Biochemist: The target is a pentapeptide repeat-containing protein from Gordonia lacunae, possibly just one domain of it: MIIDNRVDVDPEKDFTGADLSGAYIRTSMIRPNFTDATLRDASLEYISLWGANFTRADASGTYFTDSNLTNANLTDARFGRTRLVRTNLTGATLTGVHLSGAIVFYADFSRVKGMTREDFDAAGTIGEPEVYPPSGPGVTPGAGSSMFGSS

The starting design is a 66-residue minibinder: MITKEELETLLKQAEAEDPDFLKNLSKKTKSFDKPQKKRLRKAAENRGPIEASFAEALKEMLKEME

Where do the two meet?

Structural biologist: On a patch of target loops. The binder's L22, L25 and S26 in helix 2 and F54 in helix 4 gather around target I126, while R41, A44 and E45 in helix 3 cover target F105 and Y106. The binder loop before helix 4 hydrogen-bonds to target R83, and binder I50 lies against target R83 and I103.

These structures and outcomes are computed rather than measured, and each effect reflects how a model judges the interface. Every candidate is compared with the parent sequence, the best design up to that point.

Biochemist: What does L22F+L40K do?

Structural biologist: Predicted affinity falls, and the binder has no reliable placement. In the parent sequence, L22 rests against target R81, I103 and I126, while L40 in helix 3 grazes target F105. A rigid ring may fit poorly at 22, or a charge may be unwelcome at 40, but the pair doesn't separate these possibilities.

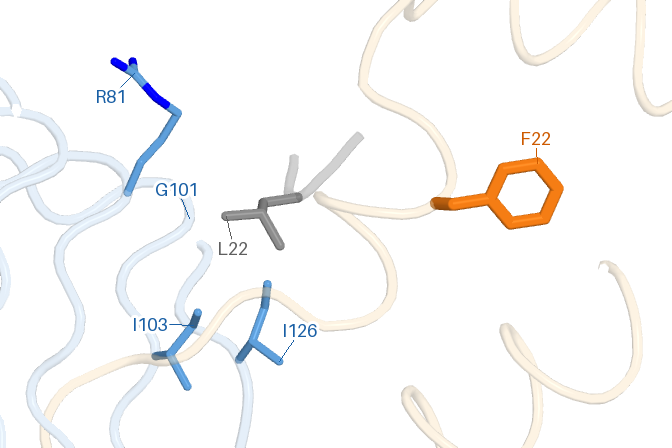
L22F laid onto the earlier pose near target R81, G101, I103 and I126, with the old side chain gray, the new one orange and target residues blue. Dashes in these pictures mark polar contacts in a single prediction; only those that persist from model to model count as bonds in the text.

Biochemist: And K37R?

Structural biologist: It gives a predicted loss, again without a dependable pose. Binder K37 in helix 3 only brushes target E128, and arginine keeps the positive charge, so the contacts don't explain it.

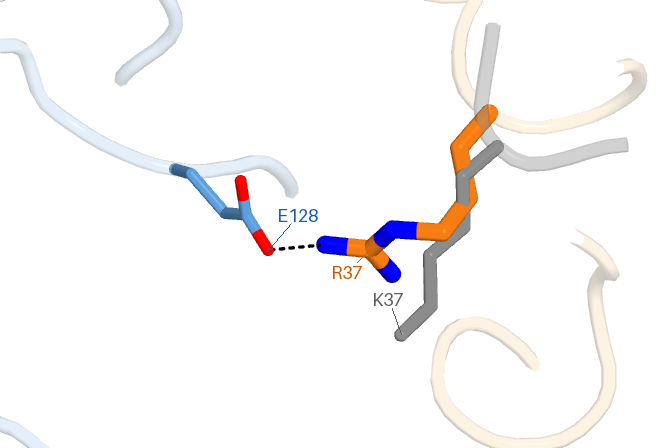
K37R beside target E128.

Biochemist: What about the same swap in helix 2, K23R?

Structural biologist: Predicted affinity holds level. The lysine just reaches target S100, and the arginine has no lasting partner. Elsewhere, binder E45, R47 and E51 gain salt bridges to target R86, E45 and R81, respectively. Binder E45 leaves target Y106, and binder S26 leaves target I126. Those changes may cancel, and the parent sequence stays.

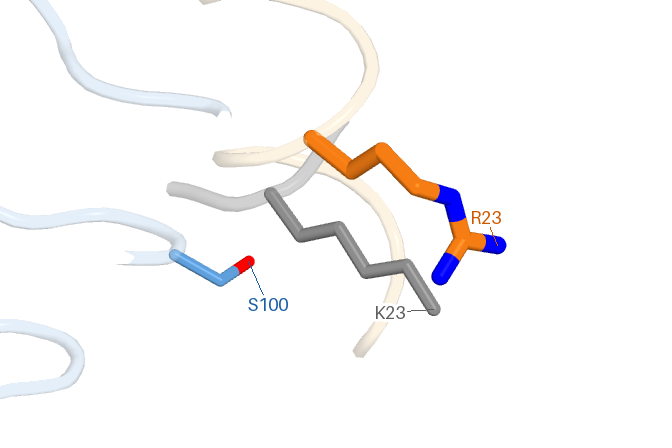
K23R beside target S100.

Biochemist: How does L22F+I50P fare?

Structural biologist: Predicted affinity falls, and the placement becomes uncertain. Both original binder residues touch target I103, so two hydrophobic contacts are altered at once. Proline could also disturb the start of helix 4, but either swap might be responsible.

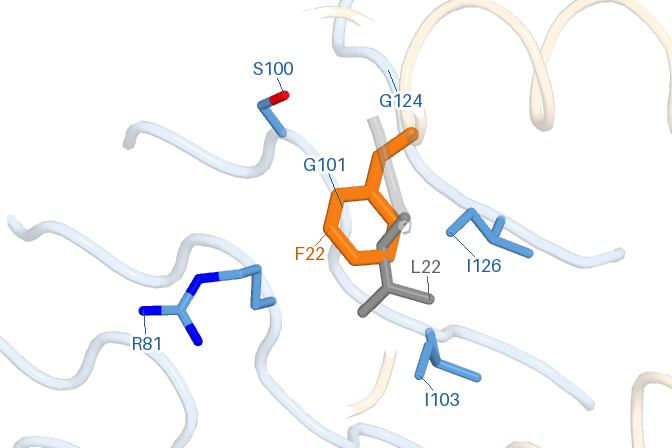
L22F among target R81, G101, I103 and I126.

Biochemist: And I50L?

Structural biologist: That brings a large predicted gain and becomes the parent sequence. Leucine keeps isoleucine's contacts with target R83 and I103 and adds target R81. The pose shifts as well: binder L22 trades target I103 for G101, binder T29 reaches target G127, and binder K37 forms a salt bridge with target E128. Binder S26 loses target I126, and binder A44 loses target F105.

The two side chains are isomers, but leucine branches farther from the backbone. That shape probably fits better against the nonpolar stems of the arginines and lets the whole binder resettle.

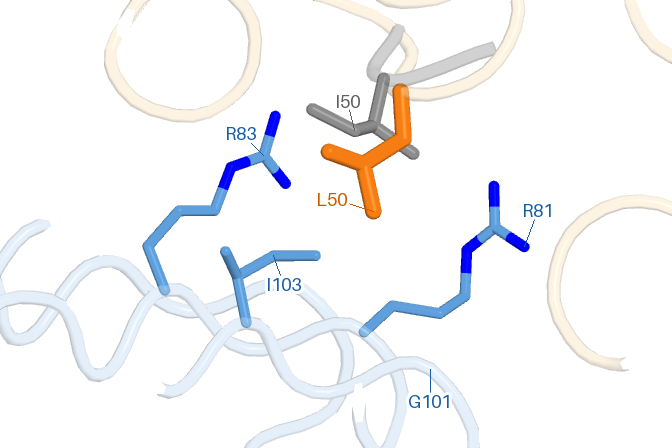
I50L with target R81, R83, G101 and I103, the old binder laid onto the new pose.

Biochemist: What happens with A44V+R47Y?

Structural biologist: There is a large predicted loss, with no trustworthy pose. Binder A44 sits against target I103 and hydrogen-bonds through its backbone to target R83. In the binder's loop, R47 lies against target Y24 and Y63, hydrogen-bonds to target S43 and forms a salt bridge with target E45. Tyrosine cannot supply that charge, and valine may crowd position 44. Either could contribute.

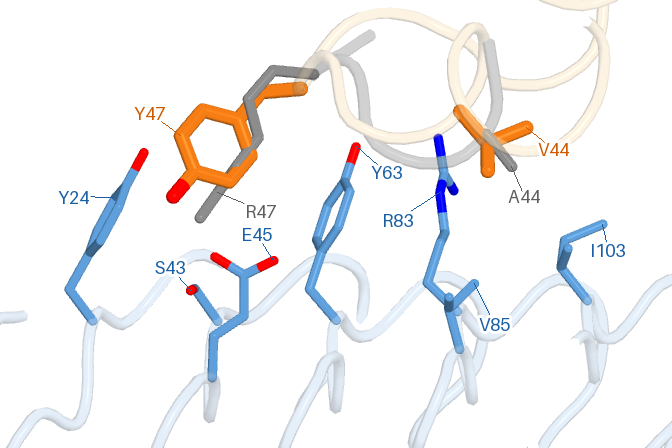
A44V+R47Y laid onto the earlier pose near target Y24, S43, E45, Y63, R83 and I103.

Biochemist: What does R41A do?

Structural biologist: Predicted affinity is essentially unchanged, so the parent sequence stands. Binder R41 touches target V85, F105 and Y106 but sits near the like charge of target R86. Alanine still meets both rings, and relief from repulsion may offset its smaller surface.

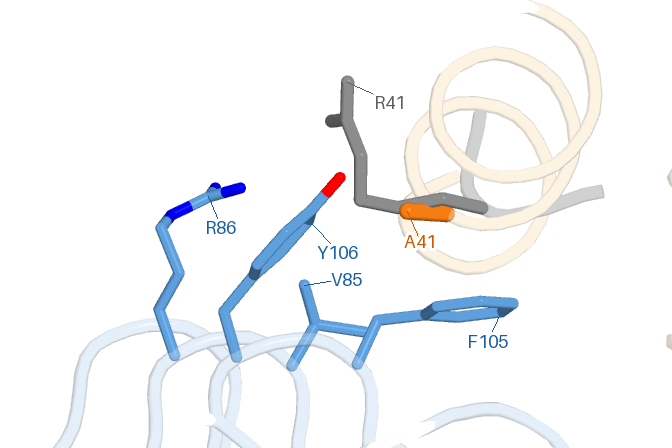
R41A near target V85, R86, F105 and Y106.

Biochemist: And T29Y, in helix 2?

Structural biologist: It yields neither a predicted gain nor a loss, and isn't kept. Threonine touches only target G127, whereas tyrosine spreads over target F105, I126, G127 and E128. However, binder L40 loses target F105 and binder R41 loses target V85, so the ring may simply replace other contacts.

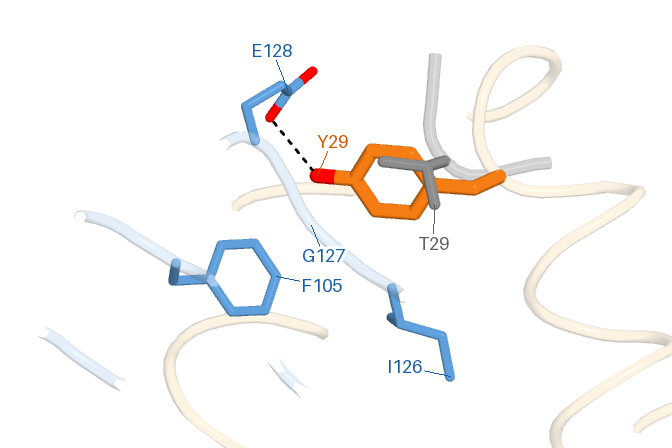
T29Y with target F105, I126, G127 and E128.

Biochemist: How about S26P+R47L?

Structural biologist: Predicted affinity falls sharply, and the model cannot settle on a pose. Binder S26 touches target G124 and hydrogen-bonds to the backbone of target T125. Proline lacks the hydroxyl and may bend helix 2, while leucine cannot make the polar contacts of binder R47. The blame can't be divided between them.

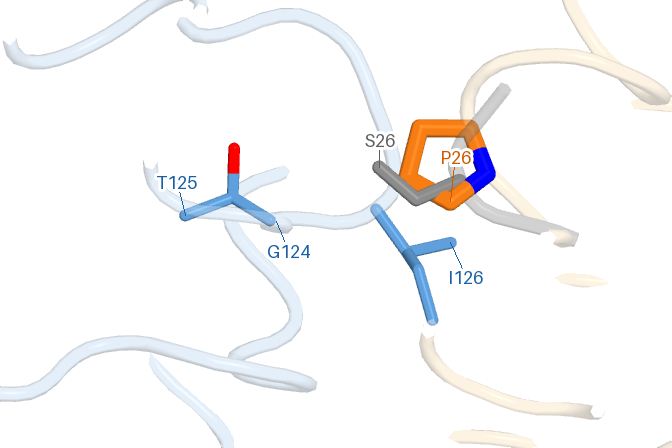
S26P laid onto the earlier pose near target G124, T125 and I126.

Biochemist: What comes of T29Y+S53V?

Structural biologist: Predicted affinity rises, and this candidate becomes the parent sequence. Binder Y29 covers target F105, G127 and E128, again at the cost of the contacts from binder L40 to target F105 and binder R41 to target V85. In helix 4, S53 has no consistent partner, while valine lightly touches target R83.

Since T29Y alone is neutral, S53V seems to matter, either by itself or together with the tyrosine. Its faint contact hardly explains the gain.

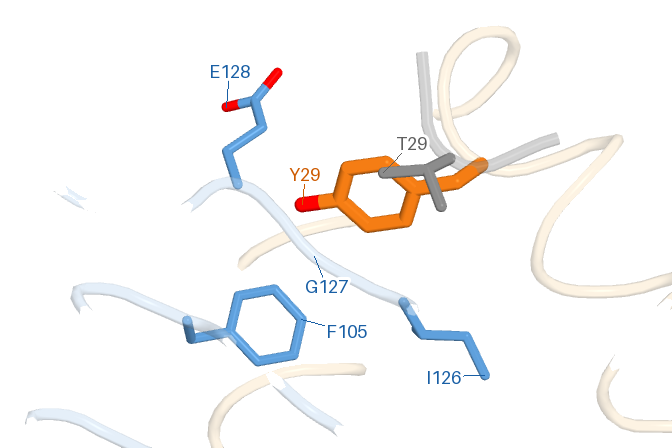
T29Y near target F105, I126, G127 and E128.

Biochemist: From there, what about R41A+M65A?

Structural biologist: Predicted affinity stays about the same, and neither swap is kept. Alanine at binder position 41 retains the contacts with target F105 and Y106. Position 65, at the end of helix 4, stays off the target with either residue.

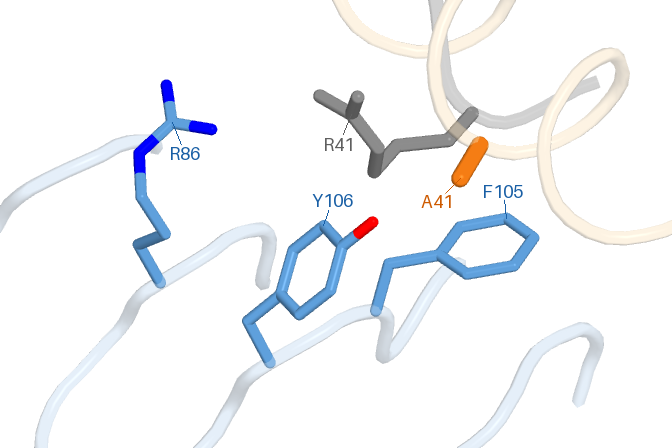
R41A beside target R86, F105 and Y106.

Biochemist: And R41A alone on this parent sequence?

Structural biologist: Again there is no predicted change, so arginine stays. Both side chains reach target F105 and Y106, which suggests that the part nearest the binder's backbone supplies the useful contact.

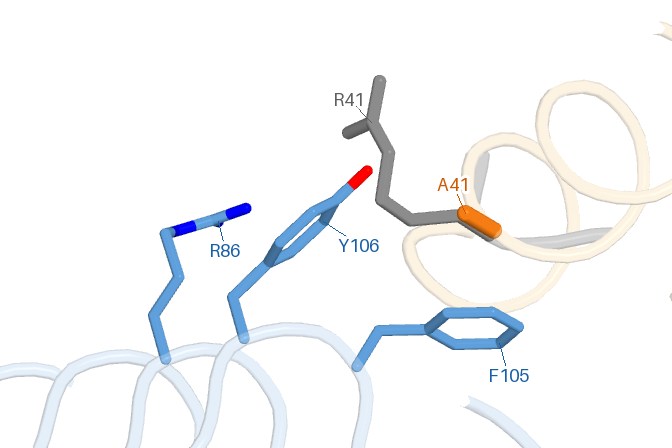
R41A with target R86, F105 and Y106.

Biochemist: What does N46S do in the loop?

Structural biologist: It leaves predicted affinity level and isn't adopted. Binder position 46 hydrogen-bonds to target R83 through its backbone, which serine does just as asparagine does.

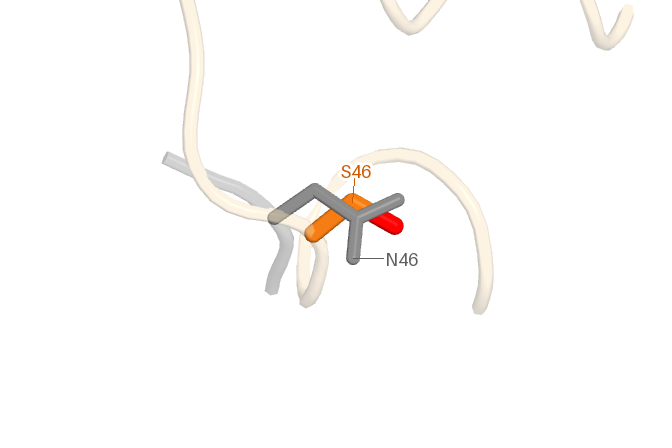
N46S, with no target residue close enough to be drawn.

Biochemist: How does L22F+L40A turn out?

Structural biologist: It is a large predicted loss. Phenylalanine keeps leucine's contacts with target R81 and G101 but loses target I126, and binder E51 loses its salt bridge to target R81. Binder position 40 skims target F105 before and after.

Every candidate with L22F loses predicted affinity, which casts suspicion on the ring. Each carries a second swap, though, and L40A could weaken the binder's own core.

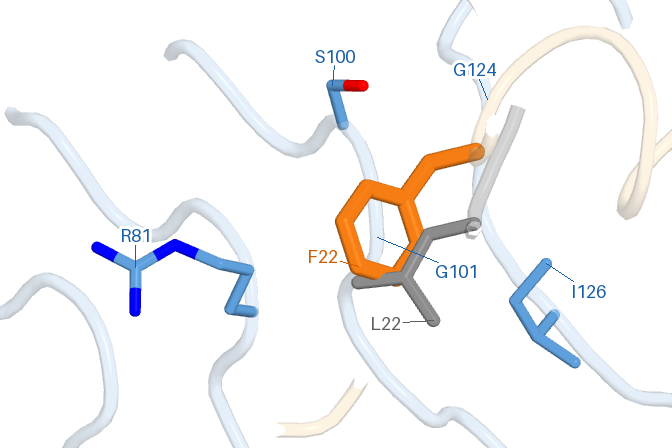
L22F near target R81, G101, G124 and I126.

Biochemist: And the charge reversal E56K?

Structural biologist: Predicted affinity hardly moves, and the parent sequence stands. Neither residue at this helix 4 position makes a steady contact with the target, which probably explains the indifference.

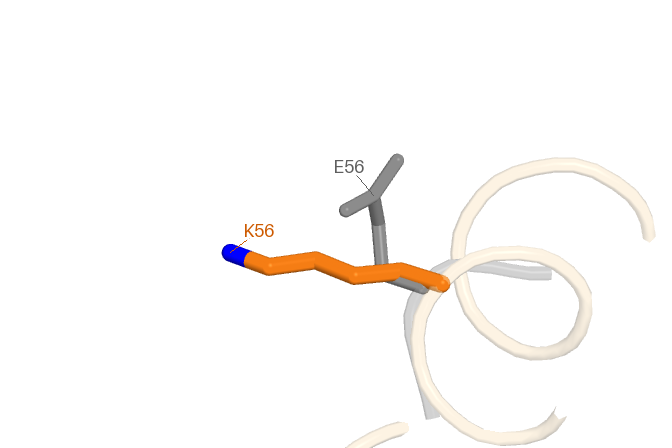
E56K, with no target residue near enough to be drawn.

Biochemist: What about N24S?

Structural biologist: That is also neutral in the predictions and isn't carried forward. Although helix 2 lines the interface, its position 24 doesn't engage the target as either asparagine or serine.

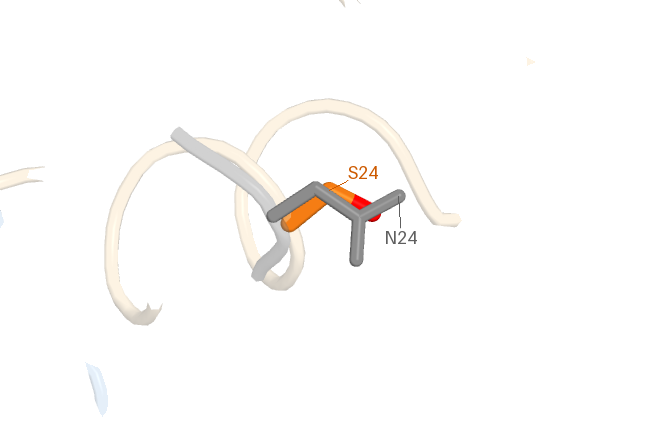
N24S, with no target residue within drawing range.

Biochemist: And L22K?

Structural biologist: Predicted affinity falls steeply, and no convincing pose remains. This single swap shows that binder position 22 matters in the model. Leucine nestles against target R81, G101 and I126, so lysine would probably put a positive charge beside an arginine and a nonpolar surface.

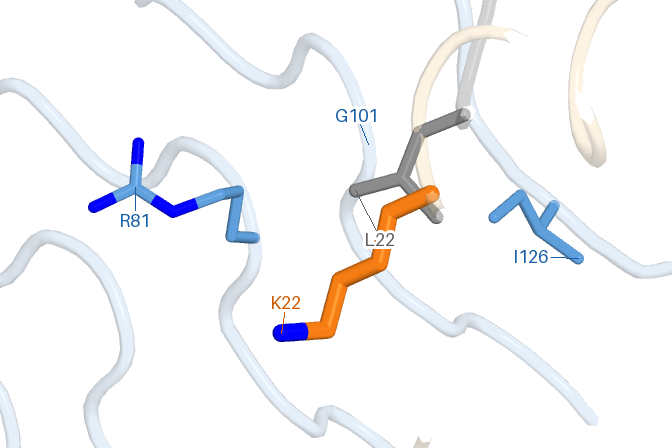
L22K beside target R81, G101 and I126.

Biochemist: What does R47P+L50D do?

Structural biologist: It produces a predicted loss. Proline gives up all of binder R47's contacts with target Y24, S43, E45 and Y63. Aspartate at binder position 50 leaves target R81 but still touches target I103, and it forms a salt bridge with target R83 and hydrogen bonds with target Y63.

Elsewhere, binder S26 and Y29 reach target I126, and Y29 hydrogen-bonds to target E128. Binder S26 loses its bond to target T125, and binder K37 and E45 lose their salt bridges to target E128 and R86. The new contacts apparently don't repay the losses, though neither swap is isolated.

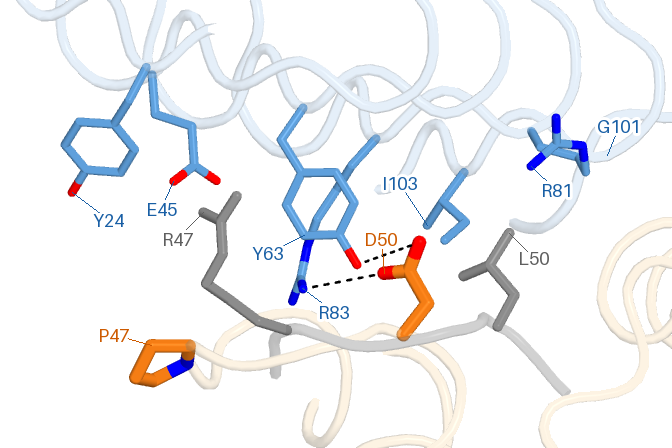
R47P+L50D among target Y24, E45, Y63, R81, R83 and I103.

Biochemist: Which design comes out best overall?

Structural biologist: The one carrying T29Y+I50L+S53V, with a confidently modelled interface and a large predicted gain over the start: MITKEELETLLKQAEAEDPDFLKNLSKKYKSFDKPQKKRLRKAAENRGPLEAVFAEALKEMLKEME

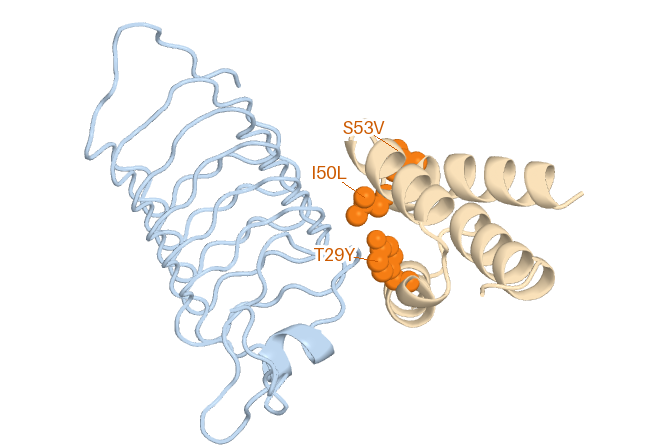
The final complex, target pale blue and binder pale orange, with side chains that differ from the start as orange spheres.

Biochemist: So what does this target want from a binder?

Structural biologist: The predictions favor leucine at binder positions 50 and 22, against the target surface formed by R81, R83, G101, I103 and I126, with binder L25 and F54 alongside. Shape counts, since leucine at 50 far outperforms isoleucine in the model. Tyrosine at 29 and valine at 53 are favored as a pair.

Around that center, the best design keeps binder S26 for the target's backbone, a loop whose backbone bonds to target R83, and binder R47 for target Y24, S43, E45 and Y63. Binder K37, E45 and E51 pair with the opposite charges of target E128, R86 and R81. Binder positions 23, 24, 41, 46, 56 and 65 tolerate the swaps tried.

The predictions argue against lysine at 22 and, on the earlier pose, arginine at 37. With less certainty, because these swaps come only in pairs, they also discourage phenylalanine at 22, proline at 26 or 50, aspartate at 50 and any of the replacements tried for R47.